# Shaping an antibody interface on a nuclear transport factor 2 family protein

A phenylalanine on one of the target's helices lies where both chains of an antibody reach the surface, with hydrophobic side chains from each resting against it. The target is a nuclear transport factor 2 family protein from Microbacteriaceae, and the binder is an Fv made of VH and VL. All structures and outcomes here are computed predictions, plausible but untested by experiment.

Target sequence: MPSISAALRDLLGATDLTVEDALTRHVADDYRQSTDGTWIDRAAFAAQLTQLRGFVEHIDIEVKGELTQGASYAERHVITVTGRDGSTGSQEVYLFGEIAADGRFAWLEELTRALPTA

Starting Fv: VH: EVQLVQSGAEVKKPGSSVKVSCKASGGSFSNSVFSWVRQAPGQGLEWMGGIGLFFVKANYAQKFQGRVTITADESTSTAYMELSSLRSEDTAVYYCARIDLGSPYFELSWGQGTLVTVSS VL: NFMLTQPHSVSESPGKTVTISCTRSSGSIGDNNLYWYQQRPGSAPTTVIYRDDKRASGVPDRFSGSIDSSSNSASLTISGLKTEDEADYYCQSSEDLMYYAVFGGGTKLTVL

Backbone model:
Amino acid sequence: MPSISAALRDLLGATDLTVEDALTRHVADDYRQSTDGTWIDRAAFAAQLTQLRGFVEHIDIEVKGELTQGASYAERHVITVTGRDGSTGSQEVYLFGEIAADGRFAWLEELTRALPTA
Amino acid sequence: EVQLVQSGAEVKKPGSSVKVSCKASGGSFSNSVFSWVRQAPGQGLEWMGGIGLFFVKANYAQKFQGRVTITADESTSTAYMELSSLRSEDTAVYYCARIDLGSPYFELSWGQGTLVTVSS
Amino acid sequence: NFMLTQPHSVSESPGKTVTISCTRSSGSIGDNNLYWYQQRPGSAPTTVIYRDDKRASGVPDRFSGSIDSSSNSASLTISGLKTEDEADYYCQSSEDLMYYAVFGGGTKLTVL
């Protein structure tokens, strides 16, 4: 049921959900995440998303692998982001996290690697 | 804790080129946007251009188009600015600045500056 | 293309309050993209205010940033002025996540 690729579509994709509504749907009230070793809380993540939504036009996510076992969640994907100016960027992402009892993500830890432009 | 350390001062002859480096430590290099800003003696800050590492894109101020090249090397966490066909009016302190798109703060960090003197 | 206009200089006595303005010529100011930098003589700039009104790490709370949409301008306000606040101050607009930037001409603050 919970999927980070689905969450990212609501958080950054073409959506009519507000940042707060998307967060309430997908992440716990005390959610924290790490990107490349830097932890931020839910409020900081909301601020980041608000800034990114101003630039991002479209996202495309190719899931390379996904595993759920108990409360543990893992996903490997490639995300490609198109900016409103037509620029693009791609990252390979490895993530690990925990699903809370209510089915929302409690926390995520991710490592990112920029991919060359083909 | 993001720190930017720039290469040392240079003295150049007119007509030559200079390449200034800016090594970043801390944060997510792959999510960086680097800007290059110069300041001639007694003058204000002048944006020259920038490069993003997630969206692989370089953008230049029109004044410098054709003379400036901004690049980055992910393996060494270093951004570069090369200015060609140097003239005496290019004498300035050259700053790099960095913002991390993977951080919610979008706060700009500054390097210490690199003095480039163009004289015969 | 647009310009950011700042007064050339401002001065005020220690302990008082000064406000430095930054007016944008076209397009709206204050879309979480306005920055203020302090530059002391002989030093690199440092960030004072980011994203319109957020104080950078280590900046005293006597520094504040604000936006006035009706005049299409930003302000840096420094209360309780100290002699170490004597510096040049620059506003800057970040466009496209800093892929494009415009600086104001700078304001010299003198503390008399």
């Amino acid at each position: 049921m919970p999927s980070i690729s689905a969450a990212l579509r609501d958080l950054l994709g073409a959506t009519d959900l507000t940042v707060e509504d998307a967060l309430t749907r997908h992440v716990a009230d005390d959610y924290r995440q790490s990107t490349d070793g830097t932890w931020i809380d839910r409020a900081a993540f909301a601020a980041q998303l608000t800034q990114l939504r101003g630039f991002v036009e479209h996202i495309d996510i190719e899931v390379k692998g996904e595993l759920t076992q108990g409360a543990s969640y893992a996903e490997r994907h490639v995300i490609t982001v198109t900016g409103r100016d037509g620029s693009t960027g791609s990252q390979e992402v490895y993530l690990f996290g925990e699903i809370a009892a209510d089915g929302r993500f409690a926390w995520l830890e991710e490592l990112t690697r920029a991919l060359p432009t083909a | 804790e993001v720190q930017l350390v720039q290469s040392g001062a240079e003295v150049k002859k007119p007509g030559s080129s200079v390449k200034v480096s800016c090594k970043a430590s801390g944060g997510s290099f792959s999510n960086s946007v680097f800007s290059w800003v110069r300041q001639a003696p007694g003058q204000g800050l002048e944006w020259m251009g920038g490069i993003g590492l997630f969206f692989v894109k370089a953008n230049y101020a029109q004044k410098f188009q054709g003379r400036v090249t901004i690049t980055a090397d992910e393996s060494t966490s270093t951004a570069y600015m090369e200015l060609s066909s140097l003239r005496s009016e290019d004498t300035a302190v050259y700053y790099c600045a960095r913002i991390d798109l993977g951080s919610p703060y979008f706060e700009l960090s500054w390097g210490q500056g690199t003095l480039v003197t163009v004289s015969s | 293309n647009f310009m950011l206009t700042q007064p050339h200089s401002v001065s005020e006595s220690p302990g008082k309050t000064v406000t430095i303005s930054c007016t944008r010529s076209s397009g709206s100011i204050g879309d979480n993209n306005l920055y203020w930098y302090q530059q002391r003589p002989g030093s690199a700039p440092t960030t004072v205010i980011y994203r319109d009104d957020k104080r950078a790490s280590g900046v005293p709370d006597r520094f504040s940033g604000s936006i006035d949409s009706s005049s299409n301008s930003a302000s840096l306000t420094i209360s309780g002025l100290k002699t170490e606040d004597e510096a040049d101050y620059y506003c800057q607009s970040s466009e496209d996540l800093m892929y494009y930037a415009v600086f104001g001409g700078g304001t010299k603050l003198t503390v008399l």

Numbering is sequential along each chain rather than by an antibody scheme, and binder residues are marked VH or VL. That phenylalanine, target F55, belongs to a helical face that also presents A44, A47, Q48 and Q51. Nearby target strands carry V81 and the stretch from S87 to Q91. Each variant is made from the baseline, the best design so far, and compared with it.

## CDR-H1 and CDR-H2 beside the strands

The VH N31T variant is compared with the baseline, and its predicted binding is worse. The asparagine hydrogen-bonds to target Q91, whereas the threonine variant cannot be placed reliably on the target. Threonine's shorter, branched side chain may lack the reach of the amide. VH N31 stays.

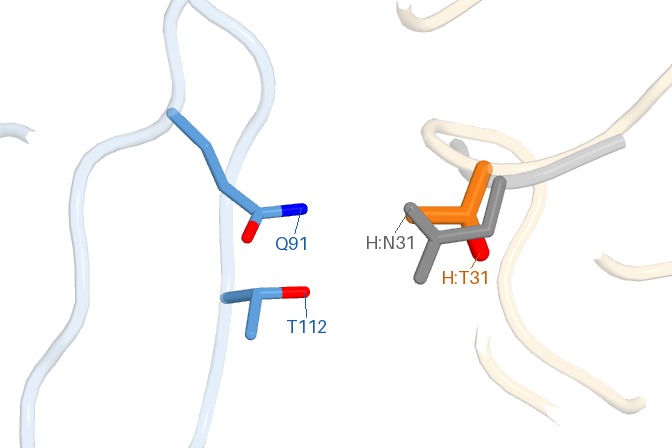
VH N31T beside target Q91 and T112, with the old side chain in gray, the new one in orange and target residues in blue. Throughout, dashed lines are the polar contacts of just the one model drawn; only those that persist from model to model count as bonds in the text.

According to the prediction, VH K57P makes the binder worse at holding the target. The lysine forms a salt bridge with target D85, and with proline the binding geometry becomes uncertain. Proline both removes the charge and restricts the backbone, so a distorted CDR-H2 is one possible cause. The baseline is unchanged.

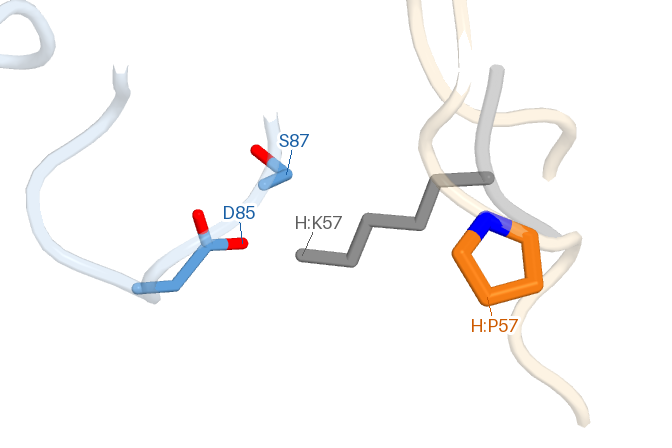
VH K57P, laid onto the earlier design's pose, with target D85 and S87.

## CDR-L2 and CDR-H3 on the helical face

Under VL R51Y, the interface is expected to become stronger. The arginine lies against target Q51, while the tyrosine settles on target A47. Elsewhere, VH Y105 gains contact with target A44 and A47, and VL D31 gains a backbone hydrogen bond to target Q51. Small alanines leave a shallow, nonpolar patch on a helix, which plausibly suits an aromatic ring better than a flexible, charged chain. This variant becomes the baseline.

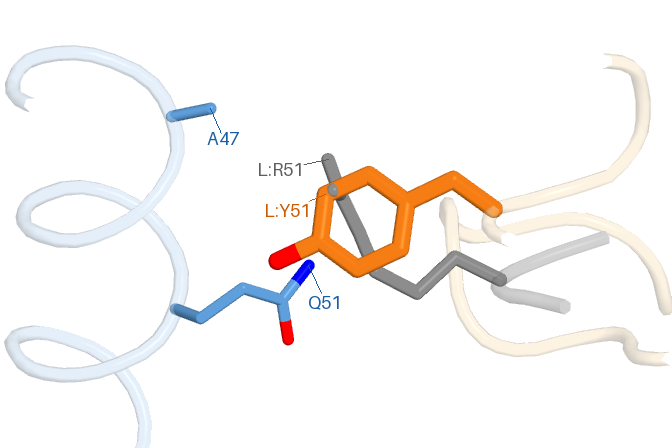
VL R51Y with target A47 and Q51.

In this binder, VH S103E together with VL Y51W greatly reduces predicted binding. In the baseline, VH S103 has a backbone hydrogen bond to target Q48 and VL Y51 covers target A47. The variant yields no dependable arrangement to compare. The added charge, the larger ring or both could be responsible, and neither is kept.

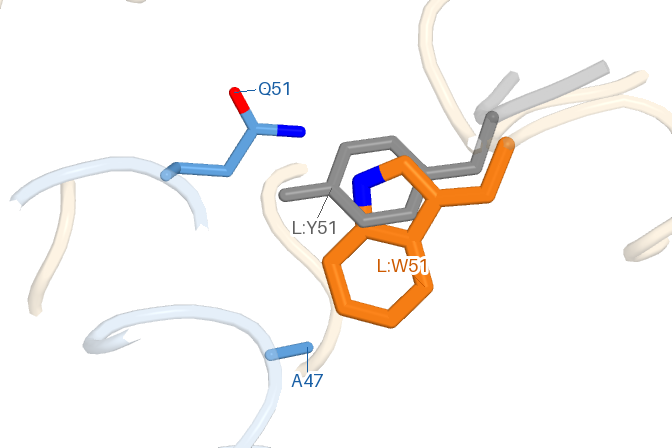
VL Y51W with target A47 and Q51.

VH F106P leaves the modelled hold on the target looser than the baseline's. The phenylalanine rests on target Q48 and Q51, but proline finds no consistent partner, and neighboring VH Y105 loses target A47. Although glutamine is polar, its methylene groups and flat amide offer a surface that a ring can cover and proline probably cannot. The substitution is dropped.

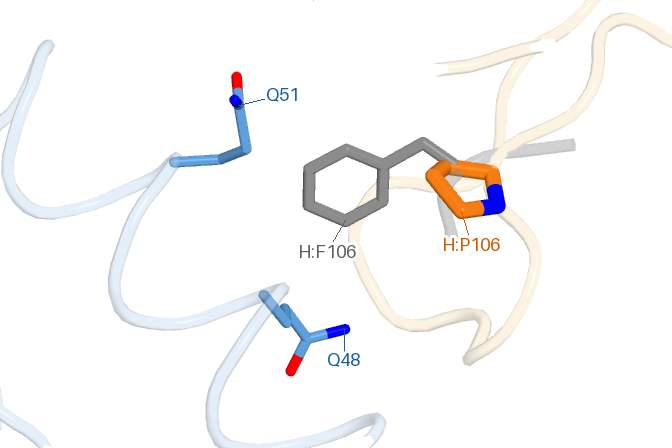
VH F106P with target Q48 and Q51.

## Hydrophobic contacts and their edges

Predicted binding after VH F54H plus VH S103H is much weaker. VH F54 normally lies across target V81, G89, S90 and Q91, while VH S103 has its backbone bond to target Q48. Neither histidine can be located with confidence. Glycine leaves the strand backbone exposed, and a nonpolar ring may cover it better than a polar one, though this pair cannot isolate that effect. The baseline stands.

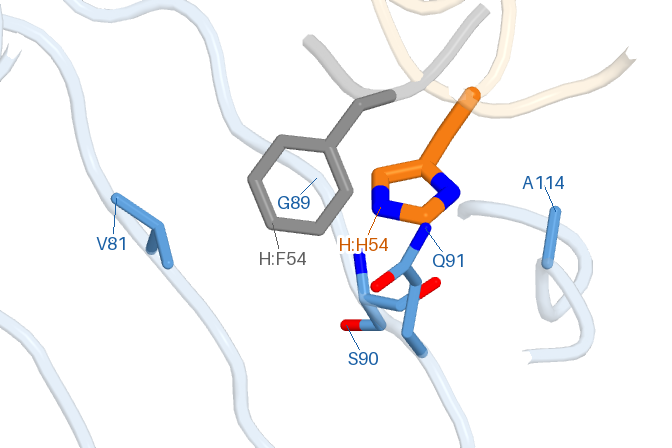
VH F54H, laid onto the earlier design's pose, with target V81, G89, S90, Q91 and A114.

Set against the baseline, the VL L97F variant is predicted to bind worse. Leucine and phenylalanine both touch target Q51, L52 and F55, so the differences lie elsewhere. The backbone hydrogen bonds of VH S103 and VL D31 disappear, VH Y105 leaves target A47, and VL D96 comes near the similarly charged target D85, although VH P104 gains target A44. The bulkier ring may shift how the whole Fv sits. Leucine stays.

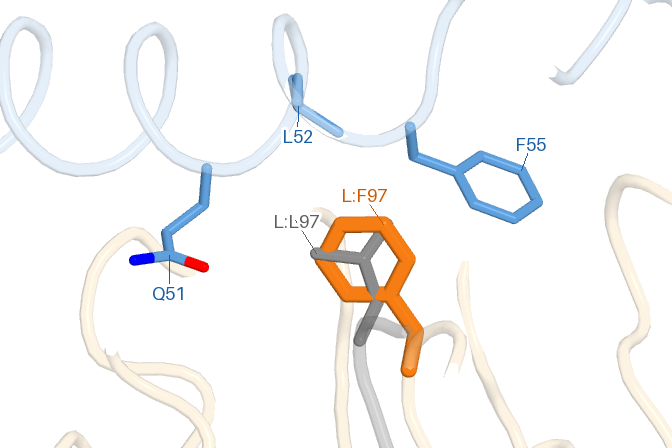
VL L97F with target Q51, L52 and F55.

The prediction is that VH F54N with VH L101Q makes the binder far worse at holding the target. The pair removes the ring over target V81 and G89 to Q91 and alters a residue with a backbone hydrogen bond to target Q48. No trustworthy complex emerges. This again suggests a need for nonpolar bulk at VH 54, but the second substitution clouds the inference. Both are discarded.

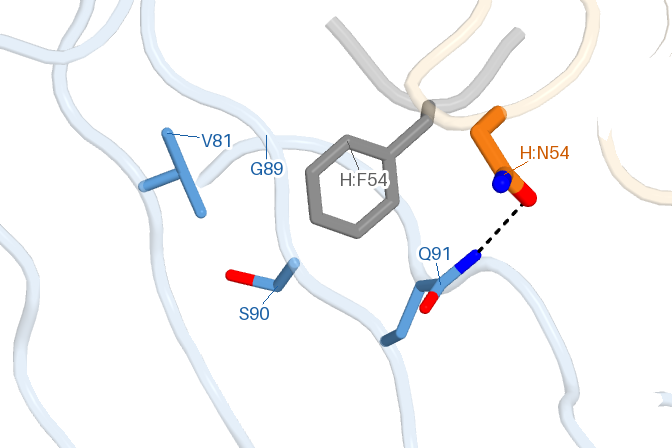
VH F54N with target V81, G89, S90 and Q91.

With VH V56D, the computed interface becomes weaker. Valine only grazes target T88, and aspartate merely brushes target T117, so direct contacts do not explain the result. A charge may be unwelcome next to the hydrophobic VH F54 and VH F55. Valine is retained.

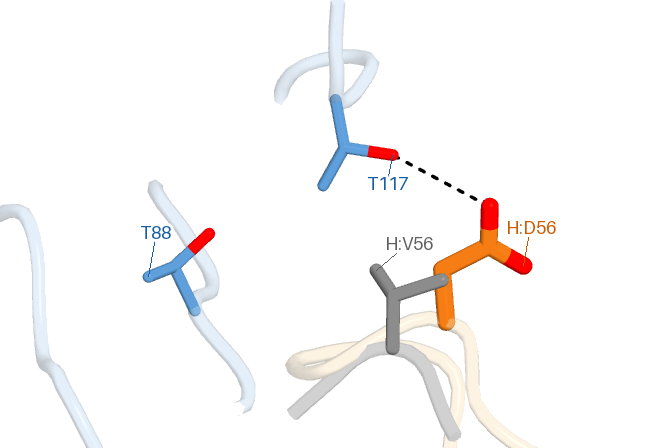
VH V56D with target T88 and T117.

Combining VH K57H and VL L97M reduces predicted binding. The lysine's contact with target F55 and salt bridge to target D85 give way to a histidine resting on target S87. Methionine keeps leucine's partners, target Q51, L52 and F55. VH S30 gains target R113, but VH Y105 loses target A44 and A47, which may outweigh that gain. Neither substitution can be blamed alone, and neither is kept.

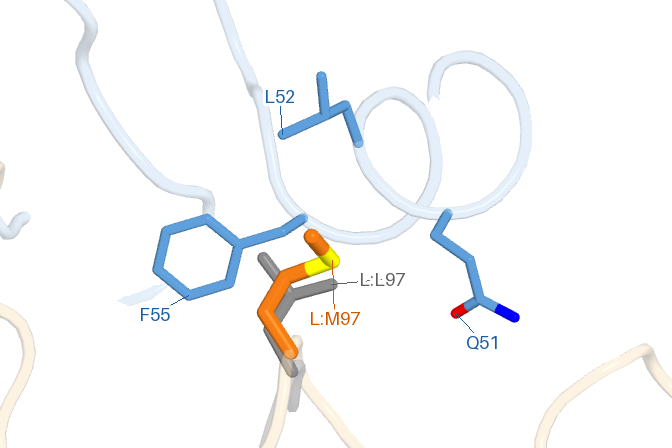
VL L97M with target Q51, L52 and F55.

## CDR-H3 and the surrounding loops

VH S103Y with VH F106Y leaves the binder's predicted hold looser. At VH 103, the backbone bond to target Q48 is exchanged for tyrosine contacts with target T35, T38 and I40. At VH 106, the ring leaves target Q48 and Q51 and only skims A44, while VH Y105 loses both target alanines. The new strand contacts apparently fail to repay what CDR-H3 gives up on the helix, and the baseline remains.

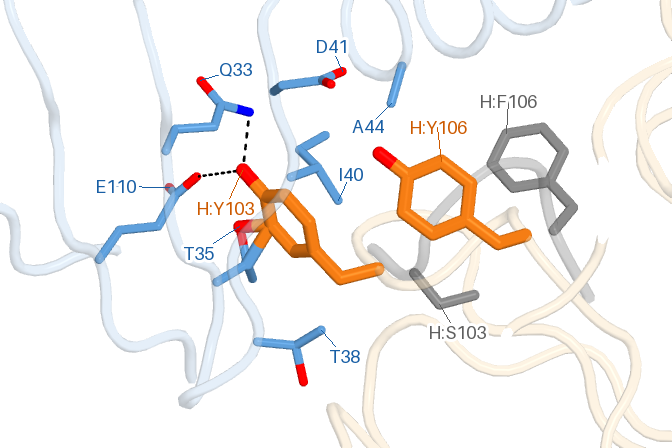
VH S103Y and VH F106Y among target residues including T35, T38, I40 and A44.

Binding after VH K57N and VH P104A is predicted to be stronger. Asparagine rests on target S87, giving up lysine's contacts with target F55 and D85, so that salt bridge appears dispensable here. Proline sat against target I40, whereas alanine only lightly meets I40 and A44. Meanwhile VH S30 reaches target R113, and VH E74 touches target A114 and hydrogen-bonds to its backbone. A less constrained CDR-H3 may let the Fv settle differently, though this variant cannot divide the credit. Both substitutions enter the baseline.

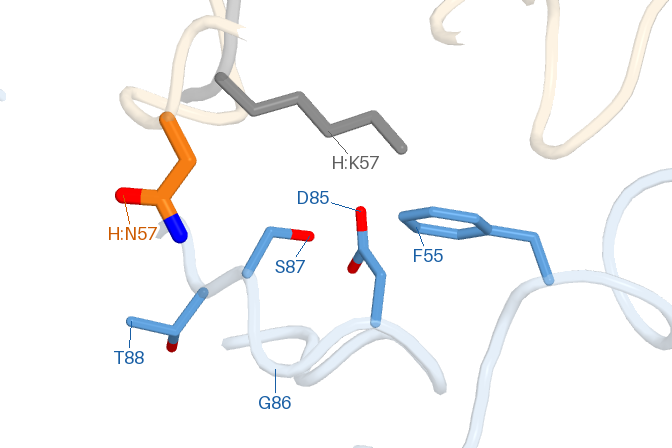
VH K57N with target F55, D85, G86, S87 and T88.

The variant carrying VH F106W and VL N33L is weighed against this baseline, and its modelled binding is better. Tryptophan keeps the phenylalanine's contacts with target Q48 and Q51, though not the one with L52. Leucine sits against target Q51, which asparagine scarcely reached. The contacts of VH E74 with target A114 and the backbone bond of VL D31 are lost. Fuller nonpolar cover around the glutamines may more than compensate, and the two substitutions are carried forward together.

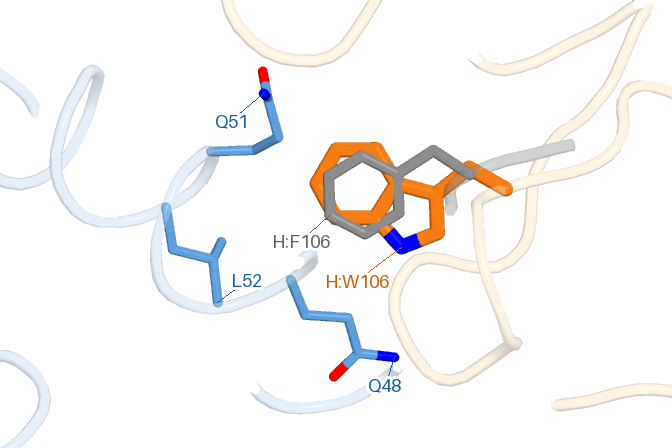
VH F106W with target Q48, Q51 and L52.

According to the prediction, VH A104P, which restores the starting residue, makes the binder worse at holding the target. Both side chains touch target I40, but with proline VH G102 loses its backbone hydrogen bond to target Q48. Proline's rigidity probably hinders the loop's approach to that glutamine. This single change supports a contribution from alanine itself, at least in the present background, and VH A104 stays.

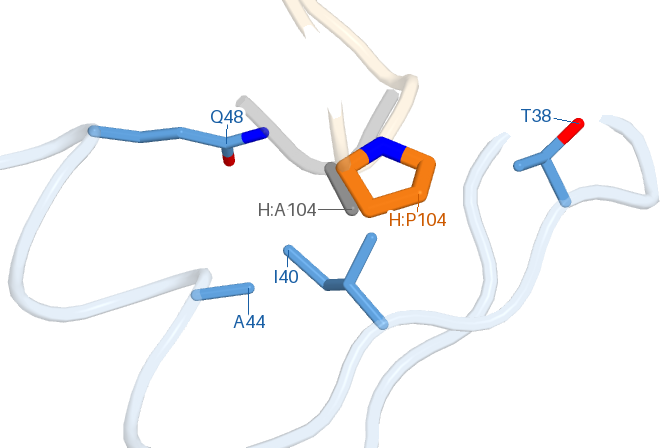
VH A104P with target T38, I40, A44 and Q48.

## The polar network of CDR-H1

Under VH S28K, the interface is expected to weaken. Serine touches and hydrogen-bonds to target D36. Lysine keeps contact with D36, forms a salt bridge to it and adds hydrogen bonding to target T112, including its backbone. However, VH S30 loses its own bond to target T112 and its contacts with R113 and A114. The long side chain seems to gain its attractive interactions at a neighbor's expense. Serine is kept.

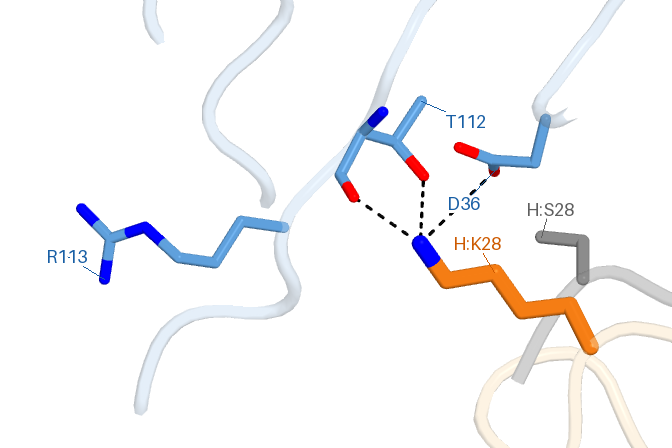
VH S28K with target D36, T112 and R113.

In this binder, VH N31H with VL L97F sharply reduces predicted binding. Asparagine hydrogen-bonds to target Q91 and T112, while histidine presses on both but bonds only to Q91. Phenylalanine adds target Q51 to leucine's contacts with L52 and F55, and VH S30 loses target R113. VL L97F is already unfavorable alone in an earlier baseline, so the histidine's share is uncertain. Neither is adopted.

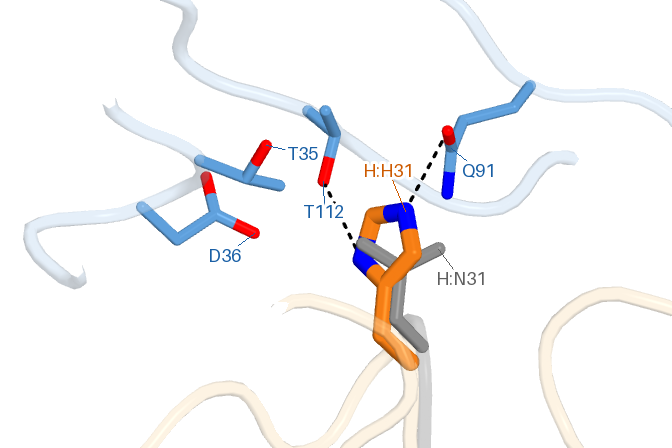
VH N31H with target T35, D36, Q91 and T112.

## The whole interface

The best design carries VH K57N, P104A and F106W with VL N33L and R51Y. It is predicted to bind far better than the start, and its interface is modelled with confidence.

Final Fv: VH: EVQLVQSGAEVKKPGSSVKVSCKASGGSFSNSVFSWVRQAPGQGLEWMGGIGLFFVNANYAQKFQGRVTITADESTSTAYMELSSLRSEDTAVYYCARIDLGSAYWELSWGQGTLVTVSS VL: NFMLTQPHSVSESPGKTVTISCTRSSGSIGDNLLYWYQQRPGSAPTTVIYYDDKRASGVPDRFSGSIDSSSNSASLTISGLKTEDEADYYCQSSEDLMYYAVFGGGTKLTVL

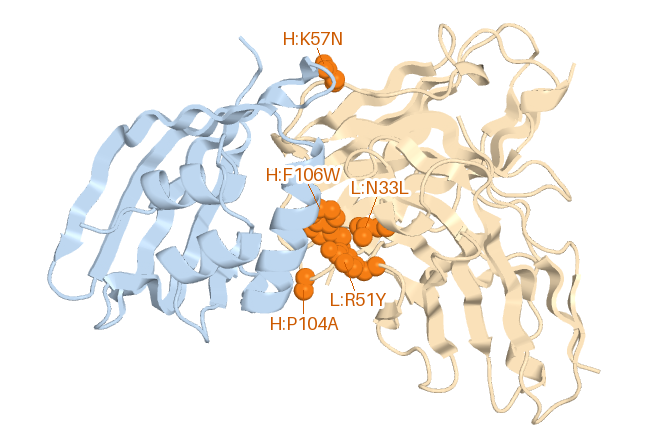
The final complex, with the target in pale blue, the binder in pale orange and side chains that differ from the start as orange spheres.

On the helical face, the predictions favor aromatic and aliphatic cover: VL Y51 and VH Y105 over target A47, and the combination of VH W106 and VL L33 around target Q51. They favor a CDR-H3 that can make backbone hydrogen bonds from VH 101–103 to target Q48, helped by alanine at VH 104. Target F55 is best surrounded by VH F55, VL Y99 and a leucine, rather than a phenylalanine, at VL 97.

On the strands and the adjoining loop, they favor keeping the nonpolar VH F54 and VH V56, although the evidence for the former comes from paired substitutions. Compact polar side chains suit CDR-H1, with VH S28 facing target D36, and VH S30 and VH N31 bonding to target Q91 and T112.

They disfavor proline at VH 57, 104 and 106, threonine at VH 31, aspartate at VH 56, and larger side chains, such as lysine at VH 28, whose new contacts come at the cost of established ones nearby.